User: The target is 6-phosphogluconolactonase from Actinomycetes, and the binder is a nanobody. Where do they meet?

Target: MTADPRVVVHPDKQSLADAAAARLVTALLDAQTRNPEAQVALTGGSMGSAIIASVLRTPGRSAVDWSRVRVWWGDERYLPAGDPDRNDTQNDEAGLSALGLDPAKVHRVAGPDASDTAEASAQAYGESIREHGQKAWDVVLFGVGPDGHVASLFPHHPAQREADAIAVAVHDSPKPPPDRVSLTFECFERSHEVWFLVAGSDKAEAVAAALAPGAHRWDVPAAGPRGTDATLWLVDADAASALG

Starting nanobody: QVQLVESGGGLVQPGGSLRLSCAASGFIFSLILMNWVRQPPGKGLEWVSDIYSGGDYTTYADSVEGRFTIIRDNDKKMVYLQMTSLKTEDTAVYYCARGWKIRRGGKIYNFDDYEGQGTQVTVSS

The two are predicted to dock like this:
Amino acid sequence: MTADPRVVVHPDKQSLADAAAARLVTALLDAQTRNPEAQVALTGGSMGSAIIASVLRTPGRSAVDWSRVRVWWGDERYLPAGDPDRNDTQNDEAGLSALGLDPAKVHRVAGPDASDTAEASAQAYGESIREHGQKAWDVVLFGVGPDGHVASLFPHHPAQREADAIAVAVHDSPKPPPDRVSLTFECFERSHEVWFLVAGSDKAEAVAAALAPGAHRWDVPAAGPRGTDATLWLVDADAASALG
Amino acid sequence: QVQLVESGGGLVQPGGSLRLSCAASGFIFSLILMNWVRQPPGKGLEWVSDIYSGGDYTTYADSVEGRFTIIRDNDKKMVYLQMTSLKTEDTAVYYCARGWKIRRGGKIYNFDDYEGQGTQVTVSS
């Protein structure tokens, strides 16, 4: 059983980032009361970096035991480690590396410098999740594209149909770079909380489409993921502008 | 119900130009990657071009790059293919399609099965 989406509208992108960061700190602290670790799946994009930068400015962040936070990504660009177009590189630059995480608990997706193919990378990432993951994600963070995609699961893309896989290679992405590794919808189904972080008017139609009655993930991937405890749409006023 | 209706085909001489149109309905057009695909006589489907939801990213098959331009109008729910410098090899039925190309050995899989009737382009002297 999953929680119905709840929309929280913020005045602007910075207010959204700051409020979501405070919420993330609290959610991670709460998760550490349930399990030895808190496990979070991060996202790329401007909101994925903005929330990290805001966590560093959050006064209460030290209440979290950062050495007991295990970090994963919902998707990654299939590029060599350190490439500026990788999600993990951008998150590091936003301050992820300054949080006091245990490096052994930061699970990066292998690029072509450390894997023979995107398929091999996806398989290894899925095996790592089976070995080190929890029963369910504590928090999964999603950005949302103007086409409604989440992670690297695009509208009408066959990667959405991967059953029984934790992670899948994605080819022919319409946005550069073309090759990606993404967690699957099946993997995301096991989440306590799912948060969509969405800013800007170019996202407004996608937000409205994802929240519309009868929306289906095949057409609008952001309509698919839900948490068992919470499904939060954390949006700024511009991104909410097409909601009725 | 999803509908994709192609038009603008015809008979043209090599070196000529045509503009194909596709009218879309029954789905949220502005969110969807749109494609042109074609089927030459007696052959399977070939992917021609795609255009991202906002119109800001386009890609082309090598055989048509520099000669064809894909355009979309999200307000009118239309996608176009402006074809110039046409060759006899461009003779095909052209379809617009939703979905994703997967290119393996020159073959394309579009997993959205919605195709209109297509529009015939014949390039012949």

Advisor: The site is mostly target loops, around D147, F154 to P158 and D172 to P176, with W218 and the helical E205, A206 and A209 nearby. All structures and binding effects here are computed predictions rather than measurements. Numbering runs sequentially along each chain, without an antibody scheme. Each design is compared with the baseline, the best so far.

User: The nanobody's R103 makes a backbone hydrogen bond to target D172. Could R103Y boost binding?

Advisor: No, it is predicted to reduce binding, and the nanobody has no reliable placement. Losing a positive charge beside the acidic D172 may contribute.

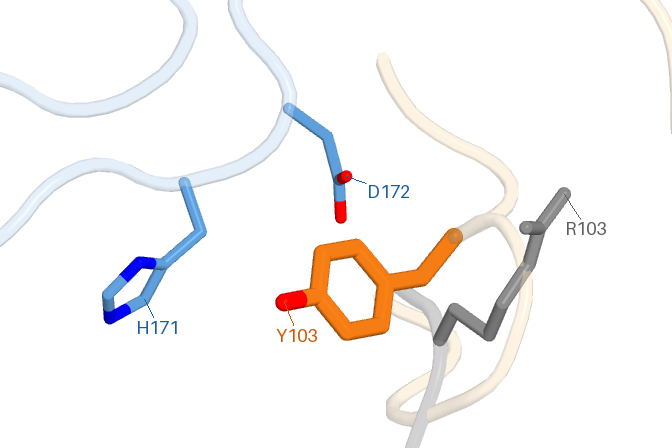
R103Y near target H171 and D172, with the old side chain gray, the new one orange and target residues blue. Dashes in these pictures mark polar contacts in a single prediction; the text counts only contacts that most of the models share.

User: Binder S30 hydrogen-bonds to target E205, and S53 touches D147. Binder W100 hydrogen-bonds to H157 and lies against P158 and D172 to P174. In which direction does S30E+S53N+W100I push binding?

Advisor: Downward, in the prediction, with the new contacts uncertain. Isoleucine lacks tryptophan's broad ring and hydrogen-bond donor, and glutamate may repel E205, but the effects cannot be separated.

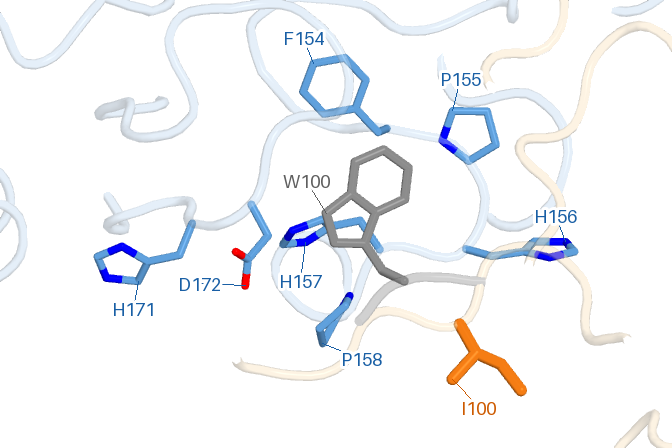
W100I near target H157, P158 and D172.

User: Binder I28 grazes target E205 and A209, S30 bonds to E205, and L31 rests against D147, E205 and A206. How is binding affected by I28R+S30Y+L31K?

Advisor: Negatively, as modelled, and no dependable pose emerges. Positive charges might seem suited to this acidic patch, but three longer side chains may crowd it.

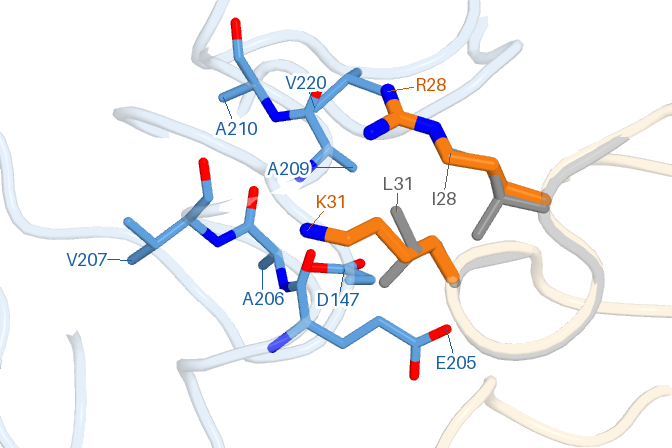
L31K and I28R near target D147, E205, A206 and A209.

User: Binder Y57 leans on target K175 and P176, R103 bonds to D172, and R104 has no consistent contact. Does Y57S+R103Y+R104I leave binding unchanged?

Advisor: No, predicted binding goes down, so the start remains the baseline. The pose is uncertain. R103Y is unfavorable alone, so this says little about the other two mutations.

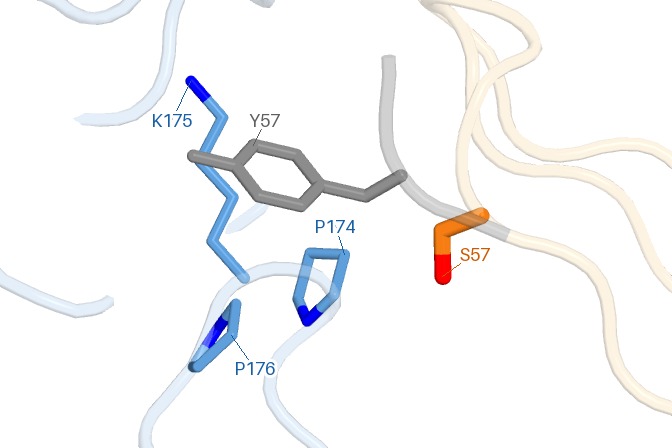
Y57S near target P174, K175 and P176.

User: Binder Y52 hydrogen-bonds to target D147 and touches P174 and K175. Binder S53 meets D147, while N110 has no regular partner. Does Y52N+S53Y+N110L improve binding?

Advisor: Yes, predicted binding improves, and this becomes the baseline. N52 keeps only the P174 contact, Y53 lies against target P146 and D147, and L110 has no lasting contact. Shifting the aromatic ring along the loop may improve the fit, though no single mutation can take the credit.

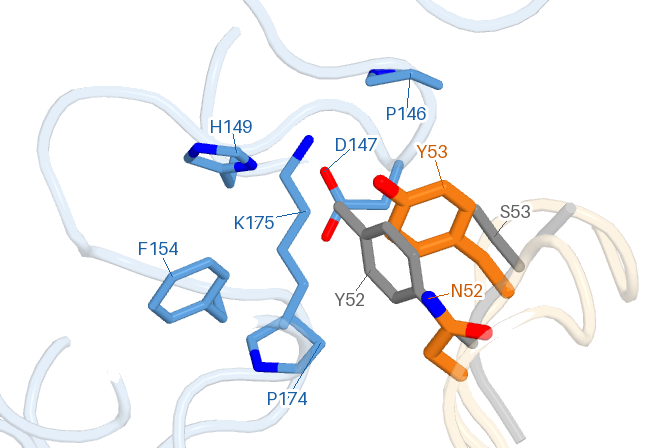
Y52N and S53Y near target P146, D147, P174 and K175.

User: Binder W100 now touches target F154, H157 and D172 to P174. Binder K101 meets D172, and S30 bonds to E205. Does S30R+W100F+K101N reduce affinity?

Advisor: Yes, predicted affinity falls sharply, leaving no trustworthy pose. Phenylalanine may fill the space between the target loops less well, while the other mutations remove a charge near D172 and a small hydrogen-bond donor near E205.

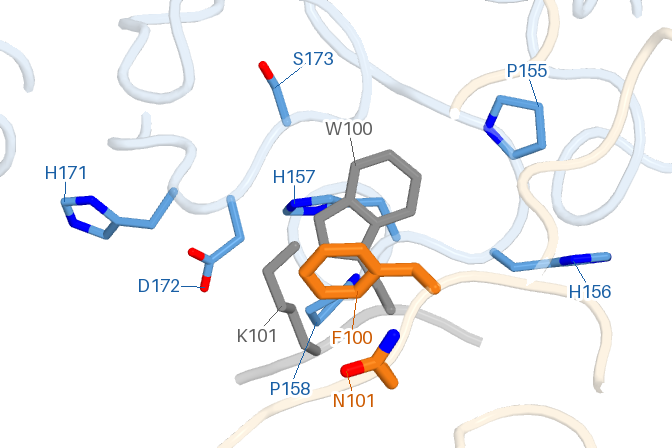
W100F and K101N near target H157, D172 and S173.

User: Binder L31 sits against target D147, E205 and A206, R98 rests on H156, and I102 skims P158. Could L31N+R98L+I102V boost binding?

Advisor: No, binding is expected to be much weaker. The new contacts are unresolved. Making position 31 polar and shortening the other two side chains could loosen packing in several places.

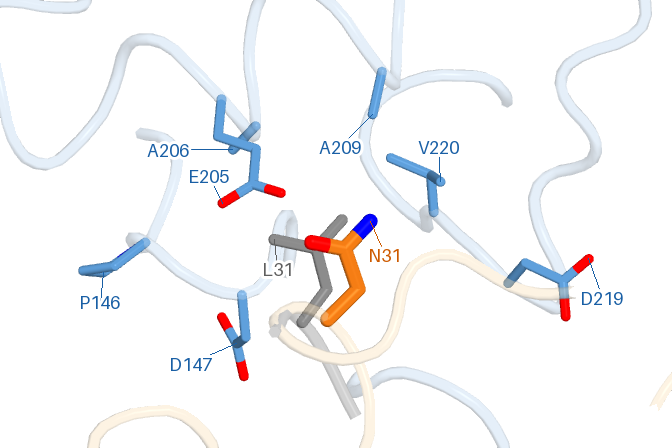
L31N near target D147, E205 and A206.

User: In this baseline, binder R103 forms a salt bridge with target D172. Which way does R103T push binding?

Advisor: Downward, according to the prediction, with no clear pose. Threonine, like tyrosine, cannot form that salt bridge, which suggests that D172 needs a well-matched partner.

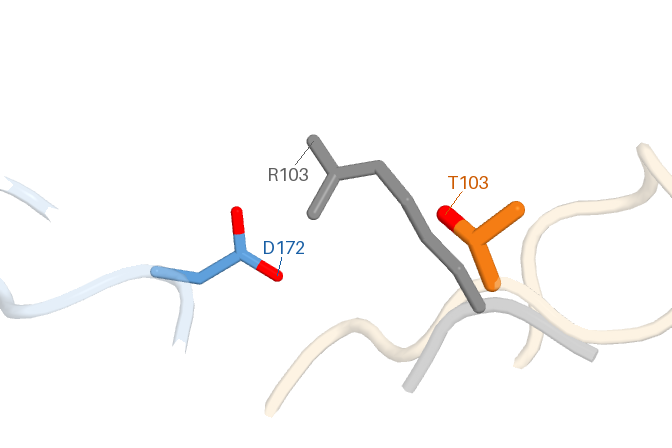
R103T near target D172.

User: Binder D112 has no consistent contact with the target. How is binding affected by D112L?

Advisor: Very positively: the predicted gain is large, and D112L joins the baseline. L112 has no regular contact either, but its neighbors change. Binder D113 gains a hydrogen bond to target H156, I102 meets H157, and R103 regains its backbone bond to D172. Meanwhile, binder K101 leaves D172 and F111 leaves target W218. The effect is probably indirect, with leucine reshaping the nanobody's long binding loop or removing an unfavorable charge.

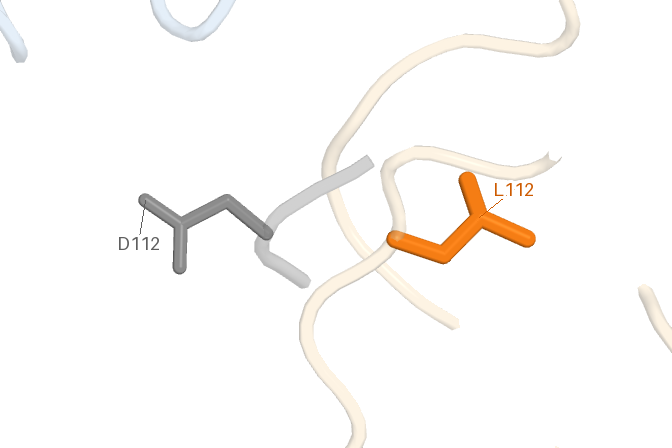
D112L, with no target residue close enough to be drawn.

User: Binder Y57 still lies against target K175 and P176. Does Y57A leave binding unchanged?

Advisor: Yes, predicted binding is about the same, and the baseline keeps Y57. Alanine only brushes target P174, so the ring's contacts apparently contribute little.

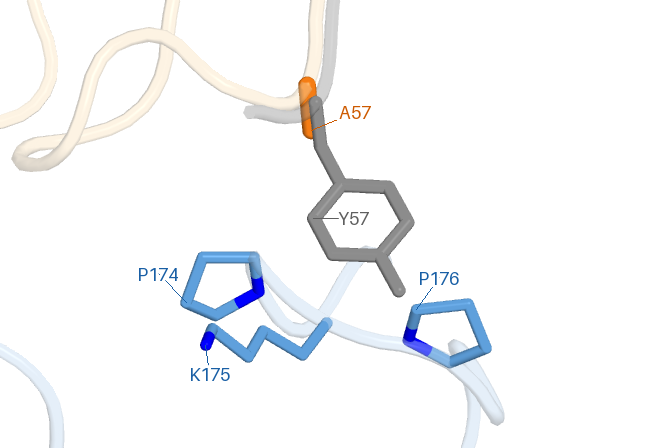
Y57A near target P174, K175 and P176.

User: Binder I102 touches target H157. Does I102M improve binding?

Advisor: No, it makes predicted binding worse. M102 reaches both H157 and P158, and binder I28 settles against E205, but W100 loses its D172 contact. The contacts do not clearly explain the drop; methionine's flexibility may carry a cost.

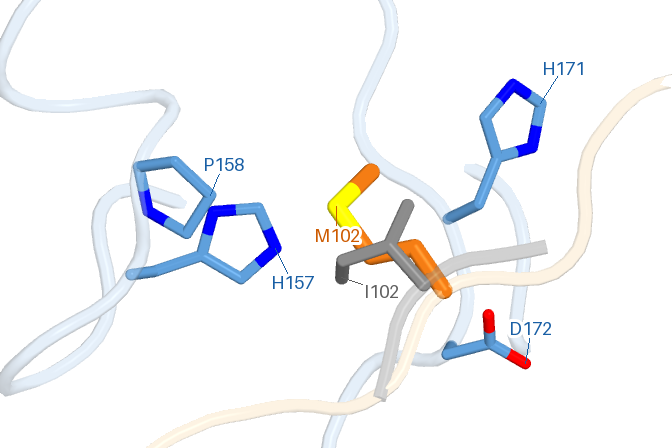
I102M near target H157, P158 and D172.

User: Binder S30 bonds to target E205, while Y53 bonds to K175 and touches P146, D147 and P174. Binder W100 spans the loops bearing H157 and P174 and hydrogen-bonds to the P155 backbone. Does S30H+Y53L+W100H reduce affinity?

Advisor: Yes, computed affinity drops steeply, and the placement is unreliable. Histidine may be too small to bridge those loops, although the other mutations could share the blame.

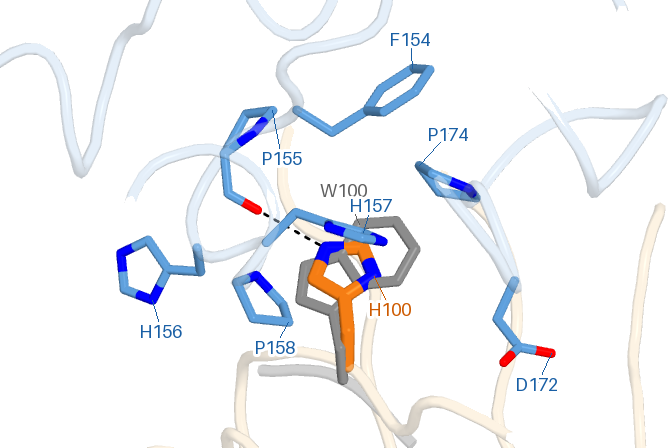
W100H near target F154, P155, H157 and P174.

User: Binder Y53 has those same contacts, I102 touches target H157, and R103 makes its backbone bond to D172. Could Y53S+I102L+R103H boost binding?

Advisor: Yes, it is predicted to, and this becomes the baseline. S53 only grazes D147, but L102 fits against H157, P158 and D172. H103 keeps the backbone bond and adds another hydrogen bond and packing with D172. Binder Y57 gains target P174, while W100 loses P158, D172 and S173. A closer fit around D172 plausibly outweighs the losses, though these mutations are not tested separately.

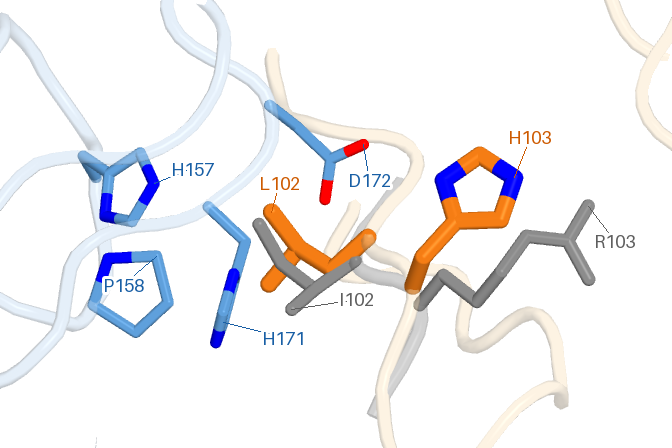
I102L and R103H near target H157, P158 and D172.

User: Binder I28 now rests on target A209, R98 on H156, and F111 on P158 and W218. In which direction does I28V+R98E+F111L push binding?

Advisor: Far downward, as modelled, with no credible pose. Reversing the charge at 98 may disturb the loop beside H156, and the smaller side chains at 28 and 111 may give up hydrophobic contact.

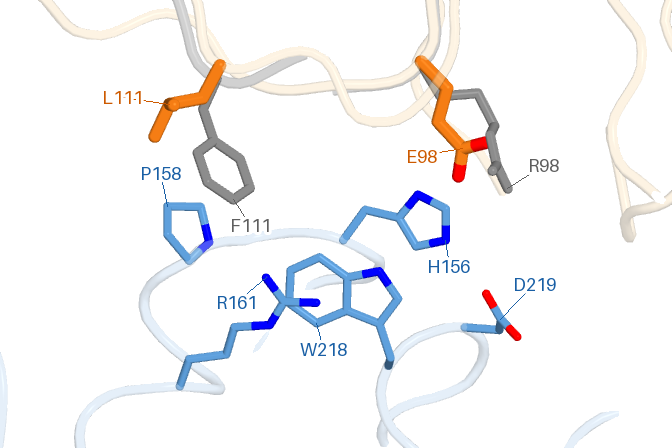
F111L and R98E near target H156, P158 and W218.

User: Binder S30 bonds to target E205, and Y57 lines P174 to P176. Binder W100 touches F154, H157 and P174 and hydrogen-bonds to the backbones of P155 and H156. How is binding affected by S30H+Y57F+W100Y?

Advisor: Negatively, in the prediction. H30 keeps the E205 bond, F57 retains only P176, and binder N52 gains P174. Y100 bonds to the P155 backbone and touches H156, H157 and P174, but lacks the F154 contact and H156 backbone bond. Tyrosine may therefore be an incomplete substitute for tryptophan, though the other mutations may also matter.

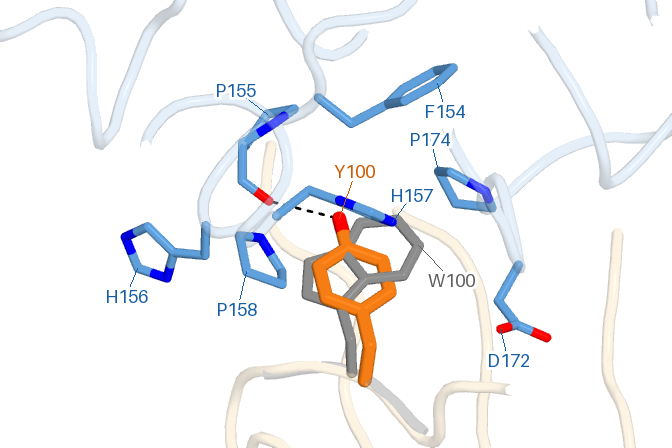
W100Y near target F154, P155, H156 and P174.

User: Which design is best overall?

Advisor: The one carrying Y52N+I102L+R103H+N110L+D112L, with position 53 back at serine. Its predicted binding is far better than the start's, and its interface is modelled with confidence.

Final nanobody: QVQLVESGGGLVQPGGSLRLSCAASGFIFSLILMNWVRQPPGKGLEWVSDINSGGDYTTYADSVEGRFTIIRDNDKKMVYLQMTSLKTEDTAVYYCARGWKLHRGGKIYLFLDYEGQGTQVTVSS

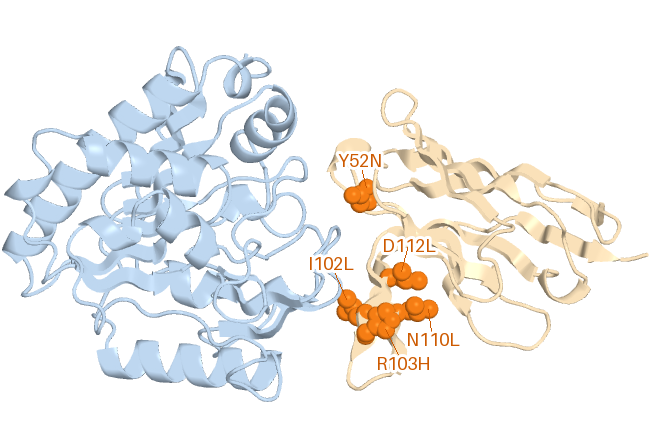
The whole final complex, with the target pale blue, the binder pale orange and side chains that differ from the start as orange spheres.

User: What does this target want from a binder?

Advisor: The predictions favor a large aromatic hydrogen-bond donor, binder W100, between target F154, H157 and P174. Beside it, they favor hydrophobic L102 against H157 and P158, and hydrogen-bonding H103 at D172. Binder R98 covers target H156, and aromatic F111 meets P158 and W218. At the target helix, small polar S30 bonds to E205, while the binder's hydrophobic I28 and L31 cover A209 and A206. The clearest single gain comes from leucine replacing aspartate at 112, outside the direct contacts, whereas the ring at 57 appears dispensable.

The predictions disfavor tyrosine or threonine at 103 and methionine at 102. They also disfavor every design that replaces S30, L31, R98 or W100, although that evidence comes entirely from combined mutations.